Target, the secretion system C-terminal sorting domain-containing protein from Aquipluma nitroreducens (possibly a single domain of it): MSQKDGALVSGIITENQTFFIKKIFPNPVKDIVTVDVNTVSSGNIQVSLYNILGTEVKKFEPIYLSQGEQQFQLDLSILKQGIYILKVNMSGQVFSQVVKKS

Starting binder, a nanobody of 125 residues: EVQLLESGGGLVQPGGSLRLSCAASGRTSDTSLMGWFRQAPGKGREFVATIWWDDGFTYYGDSVKGRFTISRDNSKNTAYLQMNSLRAEDTAVYYCAAKRLPGPYESGVGGPFYWGQGTQVTVSS

Predicted starting complex, target first:
Amino acid sequence: MSQKDGALVSGIITENQTFFIKKIFPNPVKDIVTVDVNTVSSGNIQVSLYNILGTEVKKFEPIYLSQGEQQFQLDLSILKQGIYILKVNMSGQVFSQVVKKS
Amino acid sequence: EVQLLESGGGLVQPGGSLRLSCAASGRTSDTSLMGWFRQAPGKGREFVATIWWDDGFTYYGDSVKGRFTISRDNSKNTAYLQMNSLRAEDTAVYYCAAKRLPGPYESGVGGPFYWGQGTQVTVSS
């Protein structure tokens, strides 16, 4: 069976694309934020939060995801109210989302 | 690029009020966040308040919650800081700040902070 993982996720050459974020909710979030993601291949995903000054304020344990549509949750309850930058990294690709912690 | 001009500072007695204004000009469409920081003599800059430009979400530093209110007027590209129940420890230079936060596929933490020149607030009897 022959399968080009990069070709499955784009009409443009994006073989280094490893995941697509579908939505991150709720936003604003009180305690728990949910991330809907579609992964090209199974693997570990790294998630961190930065404050608006660019300082990493939370680094989550690596999250293993299967291929395809996946959902995971992040516990933000320990963070003070504010605006943060959520960064999701898999295999060197980065997605960013502004998260408002209420 | 983005230029910020503060006004409204001055001398006020404890318990008094002041309203600061920050007019933004230049490439204001590139800013998603505006806010205020302050710096007392011999101290670093302290976060005061921010407002998310699109939907008006606000966040305040612990030392000013309940006393200060940030707001905006999108038509004038202006942010305001209403400061009530002022105390001696609120004495500082207040700096308006603006920043573009990163988009979905941007790897950094967004654009640089832009800063105004500052406006002095002095709370003294």
């Amino acid at each position: 069976m022959s399968q080009k993982d990069g070709a499955l996720v784009s009409g443009i050459i994006t073989e280094n694309q490893t995941f697509f974020i579908k939505k991150i909710f709720p936003n604003p979030v009180k305690d728990i934020v949910t991330v809907d993601v579609n992964t090209v291949s199974s693997g570990n995903i790294q998630v961190s939060l930065y404050n608006i000054l660019g300082t990493e304020v939370k680094k989550f344990e690596p999250i293993y995801l299967s291929q395809g549509e996946q959902q995971f949750q992040l516990d933000l309850s320990i963070l003070k109210q504010g605006i943060y930058i959520l960064k999701v990294n898999m295999s060197g690709q980065v997605f960013s989302q502004v998260v408002k912690k209420s | 690029e983005v230029q910020l001009l503060e006004s409204g500072g001055g001398l006020v007695q404890p318990g008094g009020s002041l309203r600061l204004s920050c007019a933004a000009s230049g490439r204001t469409s590139d800013t998603s966040l505006m806010g205020w920081f302050r710096q007392a003599p011999g101290k670093g800059r302290e976060f005061v308040a921010t407002i998310w430009w699109d939907d008006g979400f606000t966040y305040y530093g612990d030392s000013v919650k309940g006393r200060f209110t940030i707001s905006r007027d999108n038509s004038k590209n202006t942010a305001y800081l209403q400061m009530n129940s002022l105390r001696a420890e609120d004495t500082a230079v207040y700096y308006c700040a603006a920043k573009r936060l990163p988009g979905p596929y941007e790897s950094g933490v967004g654009g640089p902070f832009y800063w105004g020149q500052g406006t002095q607030v002095t709370v003294s009897s």

The site lay across the target's strands and adjoining loops. Its hydrophobic surface included Ile52, Leu53, Ile83, Ile85, Phe95 and Val98, with positive charges at Lys80, Lys87 and Lys100. The binder's CDR2 covered the area around target Ile83 and Lys100, while CDR3 reached from the strand carrying Phe95 to the loop carrying Ile52. Residues are numbered sequentially along each chain, not by an antibody scheme.

All structures and outcomes here were computed by a prediction model, and none was measured in an assay.

## Step 1: P104H and Y105F

Binder Pro104 and Tyr105, both in CDR3, rested against target Phe95, and Pro104 made a backbone-to-backbone hydrogen bond with target Ser96. Together, P104H and Y105F were predicted to stabilize the complex, and this variant became the best design so far.

His104 and Phe105 kept those contacts, and the histidine added a hydrogen bond to the Ser96 backbone. That bond may have secured the loop against the strand, although this step could not separate the two mutations.

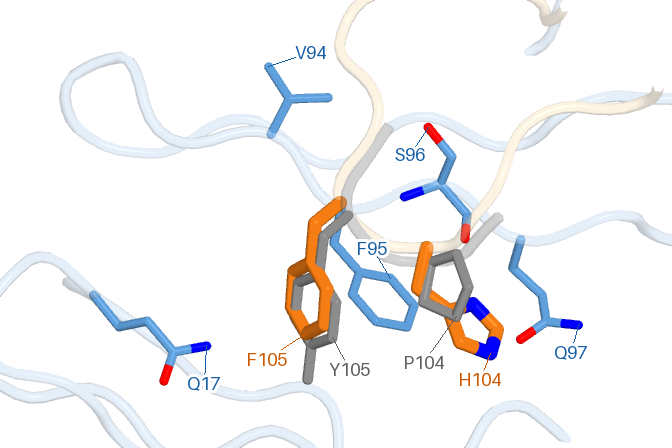
P104H and Y105F beside target Phe95 and Ser96, with old side chains in gray, new ones in orange and target residues in blue. Throughout, dashed lines are the polar contacts of just the one model drawn; the discussion ignores those that don't recur across predictions.

## Step 2: G103K

G103K put a long, charged side chain on CDR3, where Gly103 had only grazed target Ser96. Predicted stability was about the same, and the mutation was not kept.

Lys103 made marginal contact with target Gln97. Binder His104 lost its contacts with Phe95 and Ser96, while binder Phe57, Leu101 and Pro102 gained contacts with target Ser102, Ile85 and Gln97, respectively. The gains and losses may have cancelled.

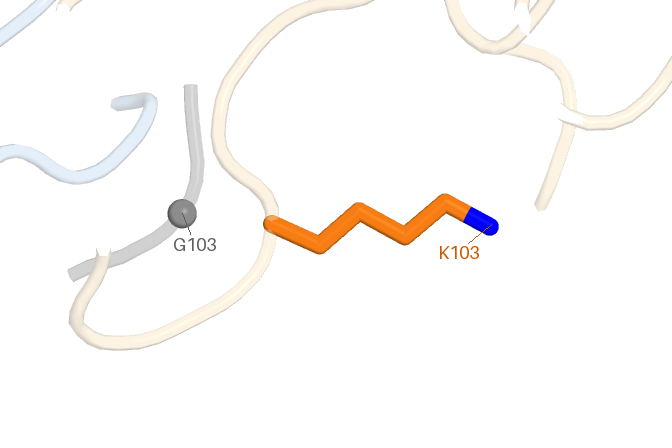
G103K, with the old binder laid onto the new pose and no target residue near enough to draw.

## Step 3: F57V and F113I

Phe57 in CDR2 lay against target Ile83 and Lys100, and Phe113 in CDR3 against target Ile52 and Leu53. Replacing them with valine and isoleucine was predicted to destabilize the complex greatly, so both rings stayed.

The model could not place this variant reliably. The smaller, branched side chains perhaps failed to cover the hydrophobic patches, but the share of each mutation was unknown.

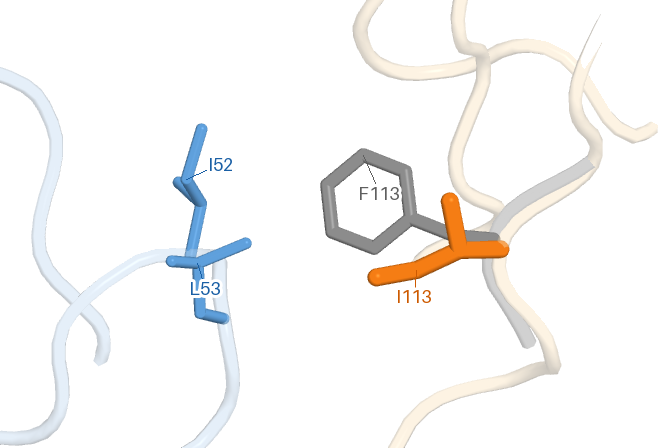
F113I near target Ile52 and Leu53, with the variant laid onto the earlier design's pose.

## Step 4: H104R

Arginine replaced CDR3 His104, which touched target Phe95 and was hydrogen-bonded to Ser96. The prediction was a less stable complex, and histidine was retained.

Arg104 kept the Phe95 contact and the bond between backbones, but lacked histidine's additional bond to Ser96. Binder Phe105 also came away from Phe95. Together, these losses plausibly loosened the loop.

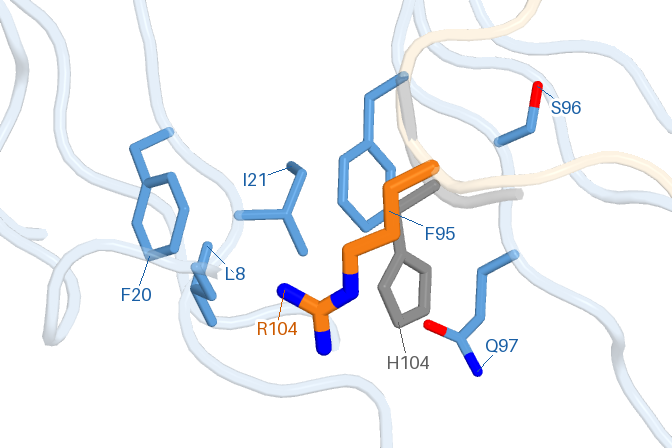
H104R with target Phe95, Ser96 and Gln97.

## Step 5: P102Y

Pro102 in CDR3 sat against target Ile85 and Ser96. P102Y was predicted to destabilize the complex and was dropped.

The pose shifted, leaving Tyr102 just brushing target Asp5. Binder His104 lost its hydrogen bonds to Ser96, and binder Phe105 moved from Phe95 to Ile85 and Ser96. The compact, rigid proline probably held the loop in an alignment that tyrosine could not preserve.

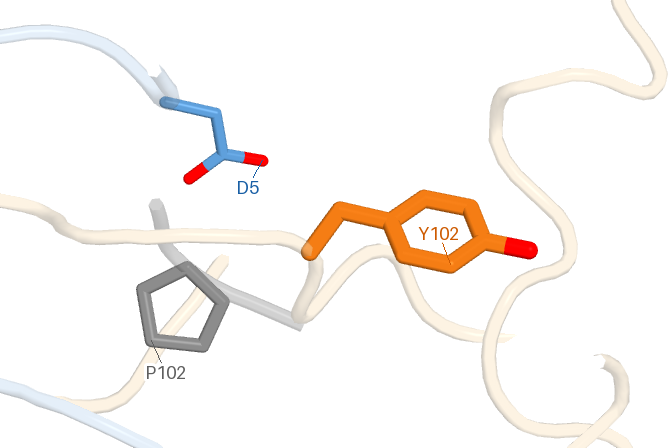
P102Y near target Asp5, with the old binder laid onto the new pose.

## Step 6: D55E

Asp55 in CDR2 formed a salt bridge with target Lys100, and D55E lengthened it by a methylene group. The mutation destabilized the modelled complex and was not carried forward.

The binder adopted a different pose, with Glu55 forming a salt bridge to target Lys87 and touching and hydrogen-bonding to Ser96. This suggested that reach mattered as well as charge, with the shorter acid better suited to the original arrangement.

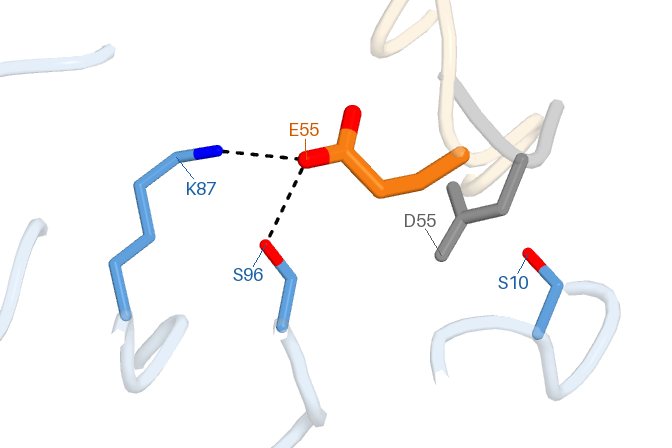
D55E with target Lys87 and Ser96, the old binder laid onto the new pose.

## Step 7: L101Y

L101Y changed the CDR3 leucine that contacted target Val98. A large destabilization was predicted, and the best design so far stood.

No trustworthy pose emerged, so contacts could not explain the result. One possibility was that the larger, flatter tyrosine did not fit the space beside Val98.

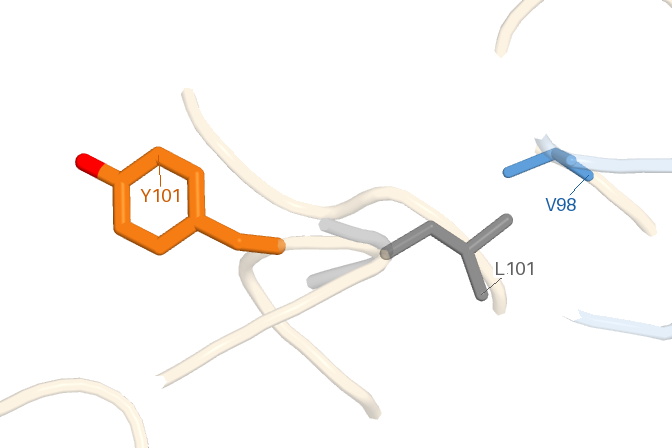
L101Y beside target Val98, with the variant laid onto the earlier design's pose.

## Step 8: F57E and F113I

F57E placed an acid where binder Phe57 met target Ile83 and Lys100, and F113I again altered the residue over target Ile52 and Leu53. The pair was predicted to destabilize the complex severely and was discarded.

The binder's placement was uncertain. Glutamate could in principle pair with Lys100, but would be a poor partner for hydrophobic Ile83. Since step 3 also included F113I, that mutation could have contributed to both losses.

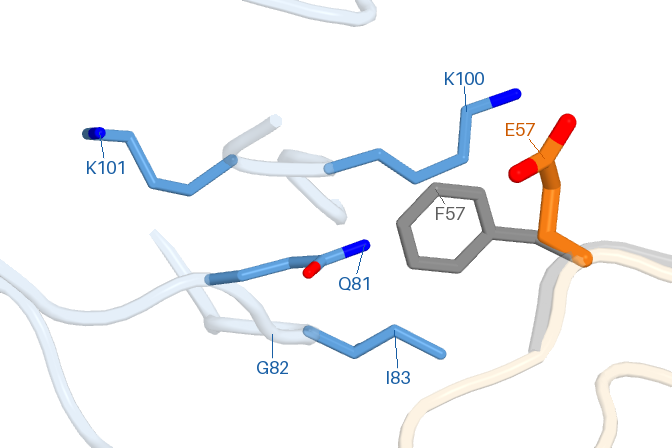
F57E near target Ile83 and Lys100, with the variant laid onto the earlier design's pose.

## Step 9: Y59T

Tyr59 in CDR2 lay along target Gln81, Gly82 and Ile83. Y59T was predicted to stabilize the complex, and it joined P104H and Y105F in the best design so far.

Thr59 touched only Gly82, so added contacts did not account for the gain. A smaller side chain may simply have been easier to accommodate where this target loop entered the strand.

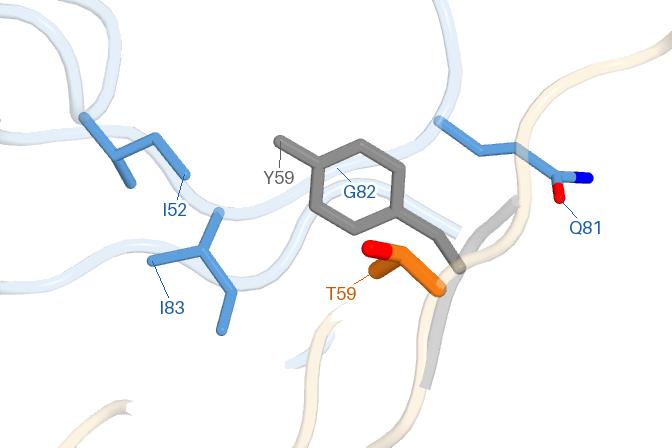
Y59T with target Gln81, Gly82 and Ile83.

## Step 10: H104V and F105K

In CDR3, His104 and Phe105 both contacted target Phe95, with His104 also bonded to Ser96. Changing them to valine and lysine destabilized the predicted complex, and neither mutation was kept.

Val104 now rested on target Val9, which Lys105 scarcely reached. The former contacts of both positions were gone, as were the backbone hydrogen bonds from binder Glu106 and Gly108 to target Lys87. The pair seemed to have disturbed the loop beyond the mutated positions.

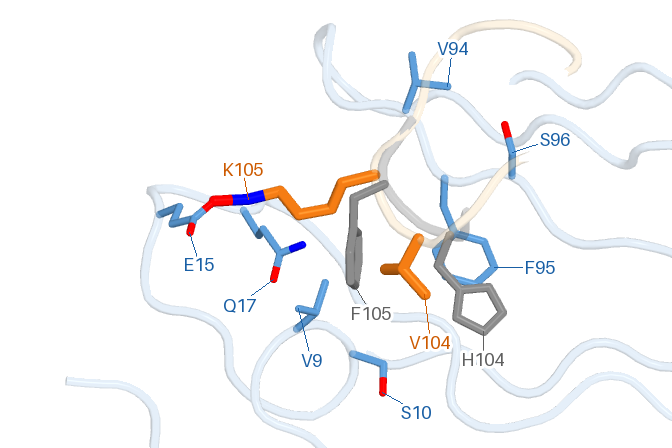
H104V and F105K with target Val9, Phe95 and Ser96.

## Step 11: F57A and T59N

These CDR2 mutations replaced Phe57, then touching target Pro28, Ile83 and Lys100, and Thr59, next to target Gly82. They were predicted to destabilize the complex by a wide margin, leaving the best design so far unchanged.

The model found no dependable pose. Loss of the ring's hydrophobic surface was a plausible cause, though asparagine's effect was not isolated.

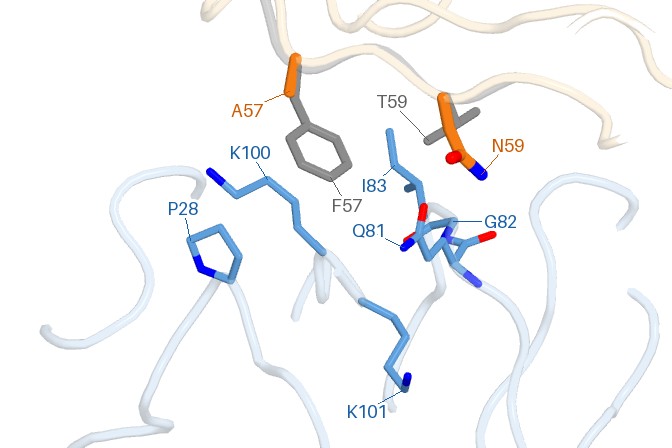
F57A and T59N near target Pro28, Gly82, Ile83 and Lys100, with the variant laid onto the earlier design's pose.

## Step 12: D55F and L101V

Binder Asp55, paired with target Lys100, became phenylalanine, and binder Leu101, against target Val98, became valine. The computed result was a strong destabilization, and the variant was set aside.

Its pose was too uncertain to interpret. Phenylalanine cannot form a salt bridge and valine has less reach than leucine, so either or both could have been responsible.

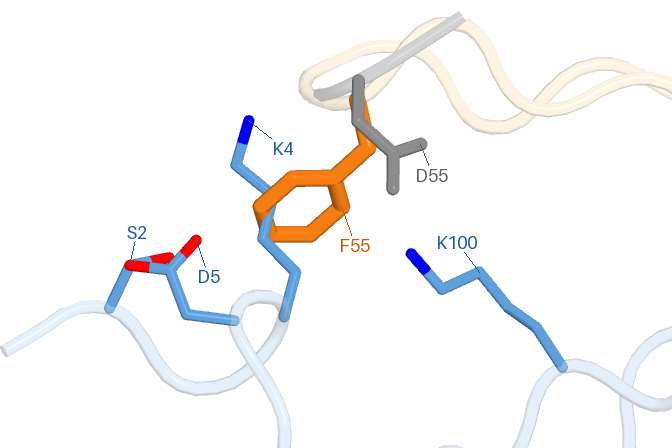
D55F near target Lys4, Asp5 and Lys100, with the variant laid onto the earlier design's pose.

## Step 13: H104L

H104L put a nonpolar side chain in place of the CDR3 histidine that engaged target Phe95 and Ser96. It was predicted to destabilize the complex, so His104 remained.

Like arginine, leucine preserved the Phe95 contact and backbone pairing without the additional bond to Ser96. Binder Ser107 gained contact with target Val94, but binder Glu106 and Gly108 lost their bonds to Lys87. Hydrophobic contact alone appeared unable to replace histidine's mix of ring and polar atoms.

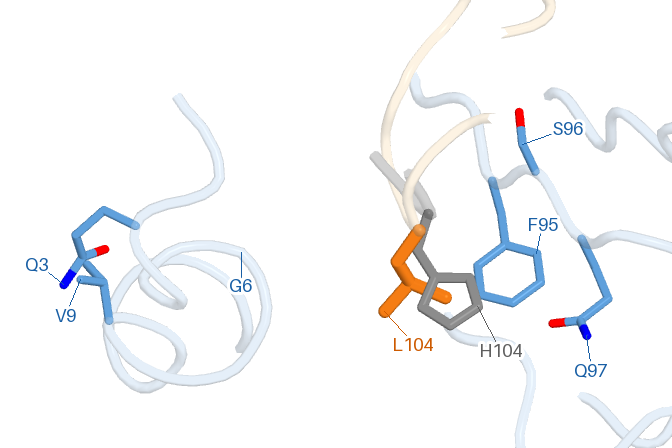
H104L with target Phe95, Ser96 and Gln97.

## Step 14: W52L

Trp52 in CDR2 contacted target Ile83, Val98 and Lys100. W52L was predicted to stabilize the complex greatly and was added to the best design so far.

Leu52 kept Ile83 and Lys100 but gave up Val98. Binder Leu33 in CDR1 and Thr59 both gained contact with Ile83, and framework Tyr60 formed a backbone hydrogen bond to target Gln81. Removing the bulky indole probably let the surrounding binder surface settle closer.

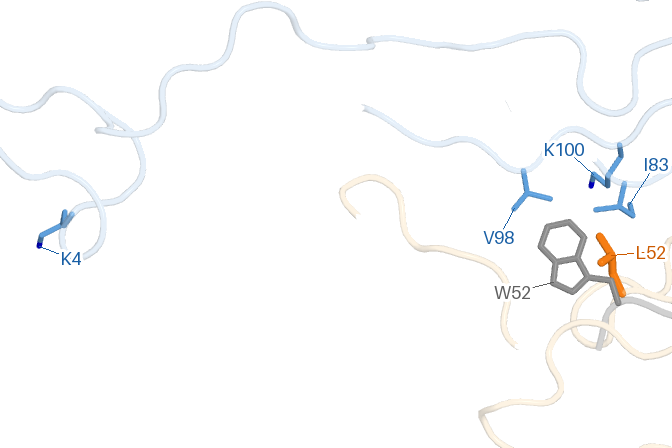
W52L with target Ile83, Val98 and Lys100.

## Step 15: F57V

F57V, this time alone, shortened the CDR2 residue spanning target Pro28, Ile83 and Lys100. The complex was predicted to be destabilized, and Phe57 was kept.

Val57 reached only Lys100, which suggested that the ring's breadth was useful. The loss was smaller than in step 3, but the background had changed, so the difference could not be assigned to F113I.

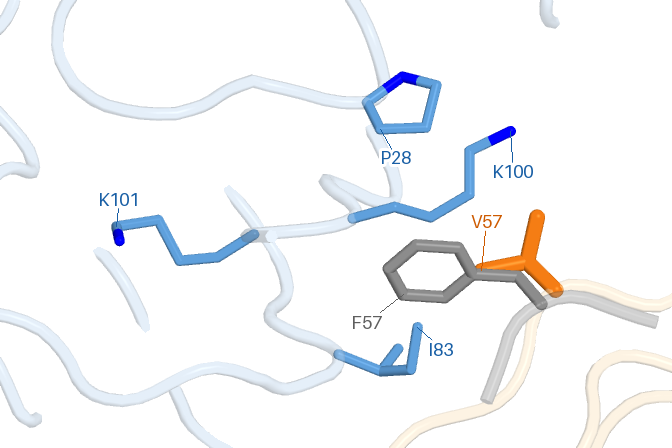
F57V with target Pro28, Ile83 and Lys100.

## Step 16: T58K

Thr58 in CDR2 made only glancing contact with target Gln81. T58K left predicted stability essentially unchanged and was not adopted.

Lys58 was just as loosely associated with Gln81, so this side chain probably contributed little to the interface.

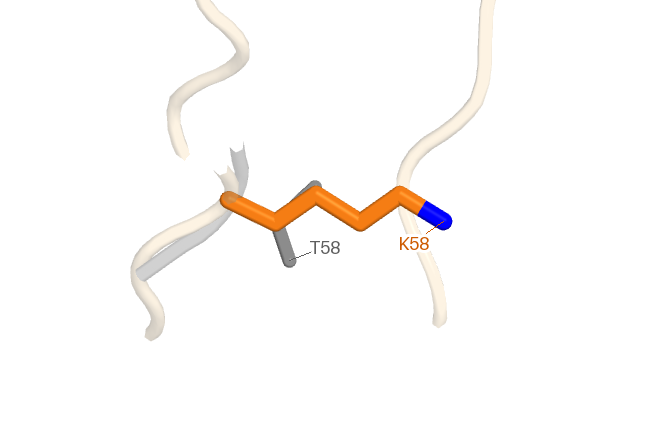
T58K, with no target residue near enough to draw.

## The final design

The best design overall carried W52L, Y59T, P104H and Y105F. Its interface was modelled with confidence, and its complex was predicted to be far more stable than the starting one.

Final sequence: EVQLLESGGGLVQPGGSLRLSCAASGRTSDTSLMGWFRQAPGKGREFVATILWDDGFTTYGDSVKGRFTISRDNSKNTAYLQMNSLRAEDTAVYYCAAKRLPGHFESGVGGPFYWGQGTQVTVSS

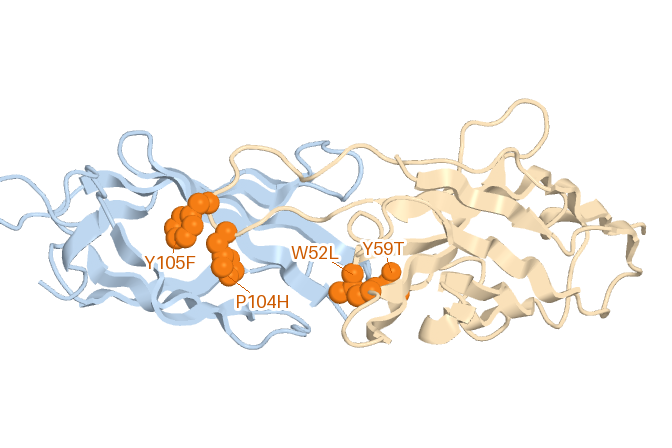
The whole final complex, with the target in pale blue, the binder in pale orange and side chains that differ from the start as orange spheres.

Around target Ile83 and Lys100, the predictions favored a CDR2 with carefully matched sizes: leucine over tryptophan at 52, threonine over tyrosine at 59, a broad hydrophobic ring at 57 and a short acid at 55. Along the target strand from Phe95 to Val98, they favored leucine at binder position 101, proline at 102 and a hydrogen-bonding histidine at 104. Binder Phe105 and Phe113 supplied aromatic contacts but were never mutated alone. The salt bridge from binder Asp62 to target Lys80 and the hydrophobic contacts of binder Leu33 and Val109 were present but untested.

The predictions argued against shrinking binder residue 57, lengthening the acid at 55, putting tyrosine at 101 or 102, or exchanging His104 for arginine or leucine. Lysine at the peripheral positions 58 and 103 offered no predicted gain.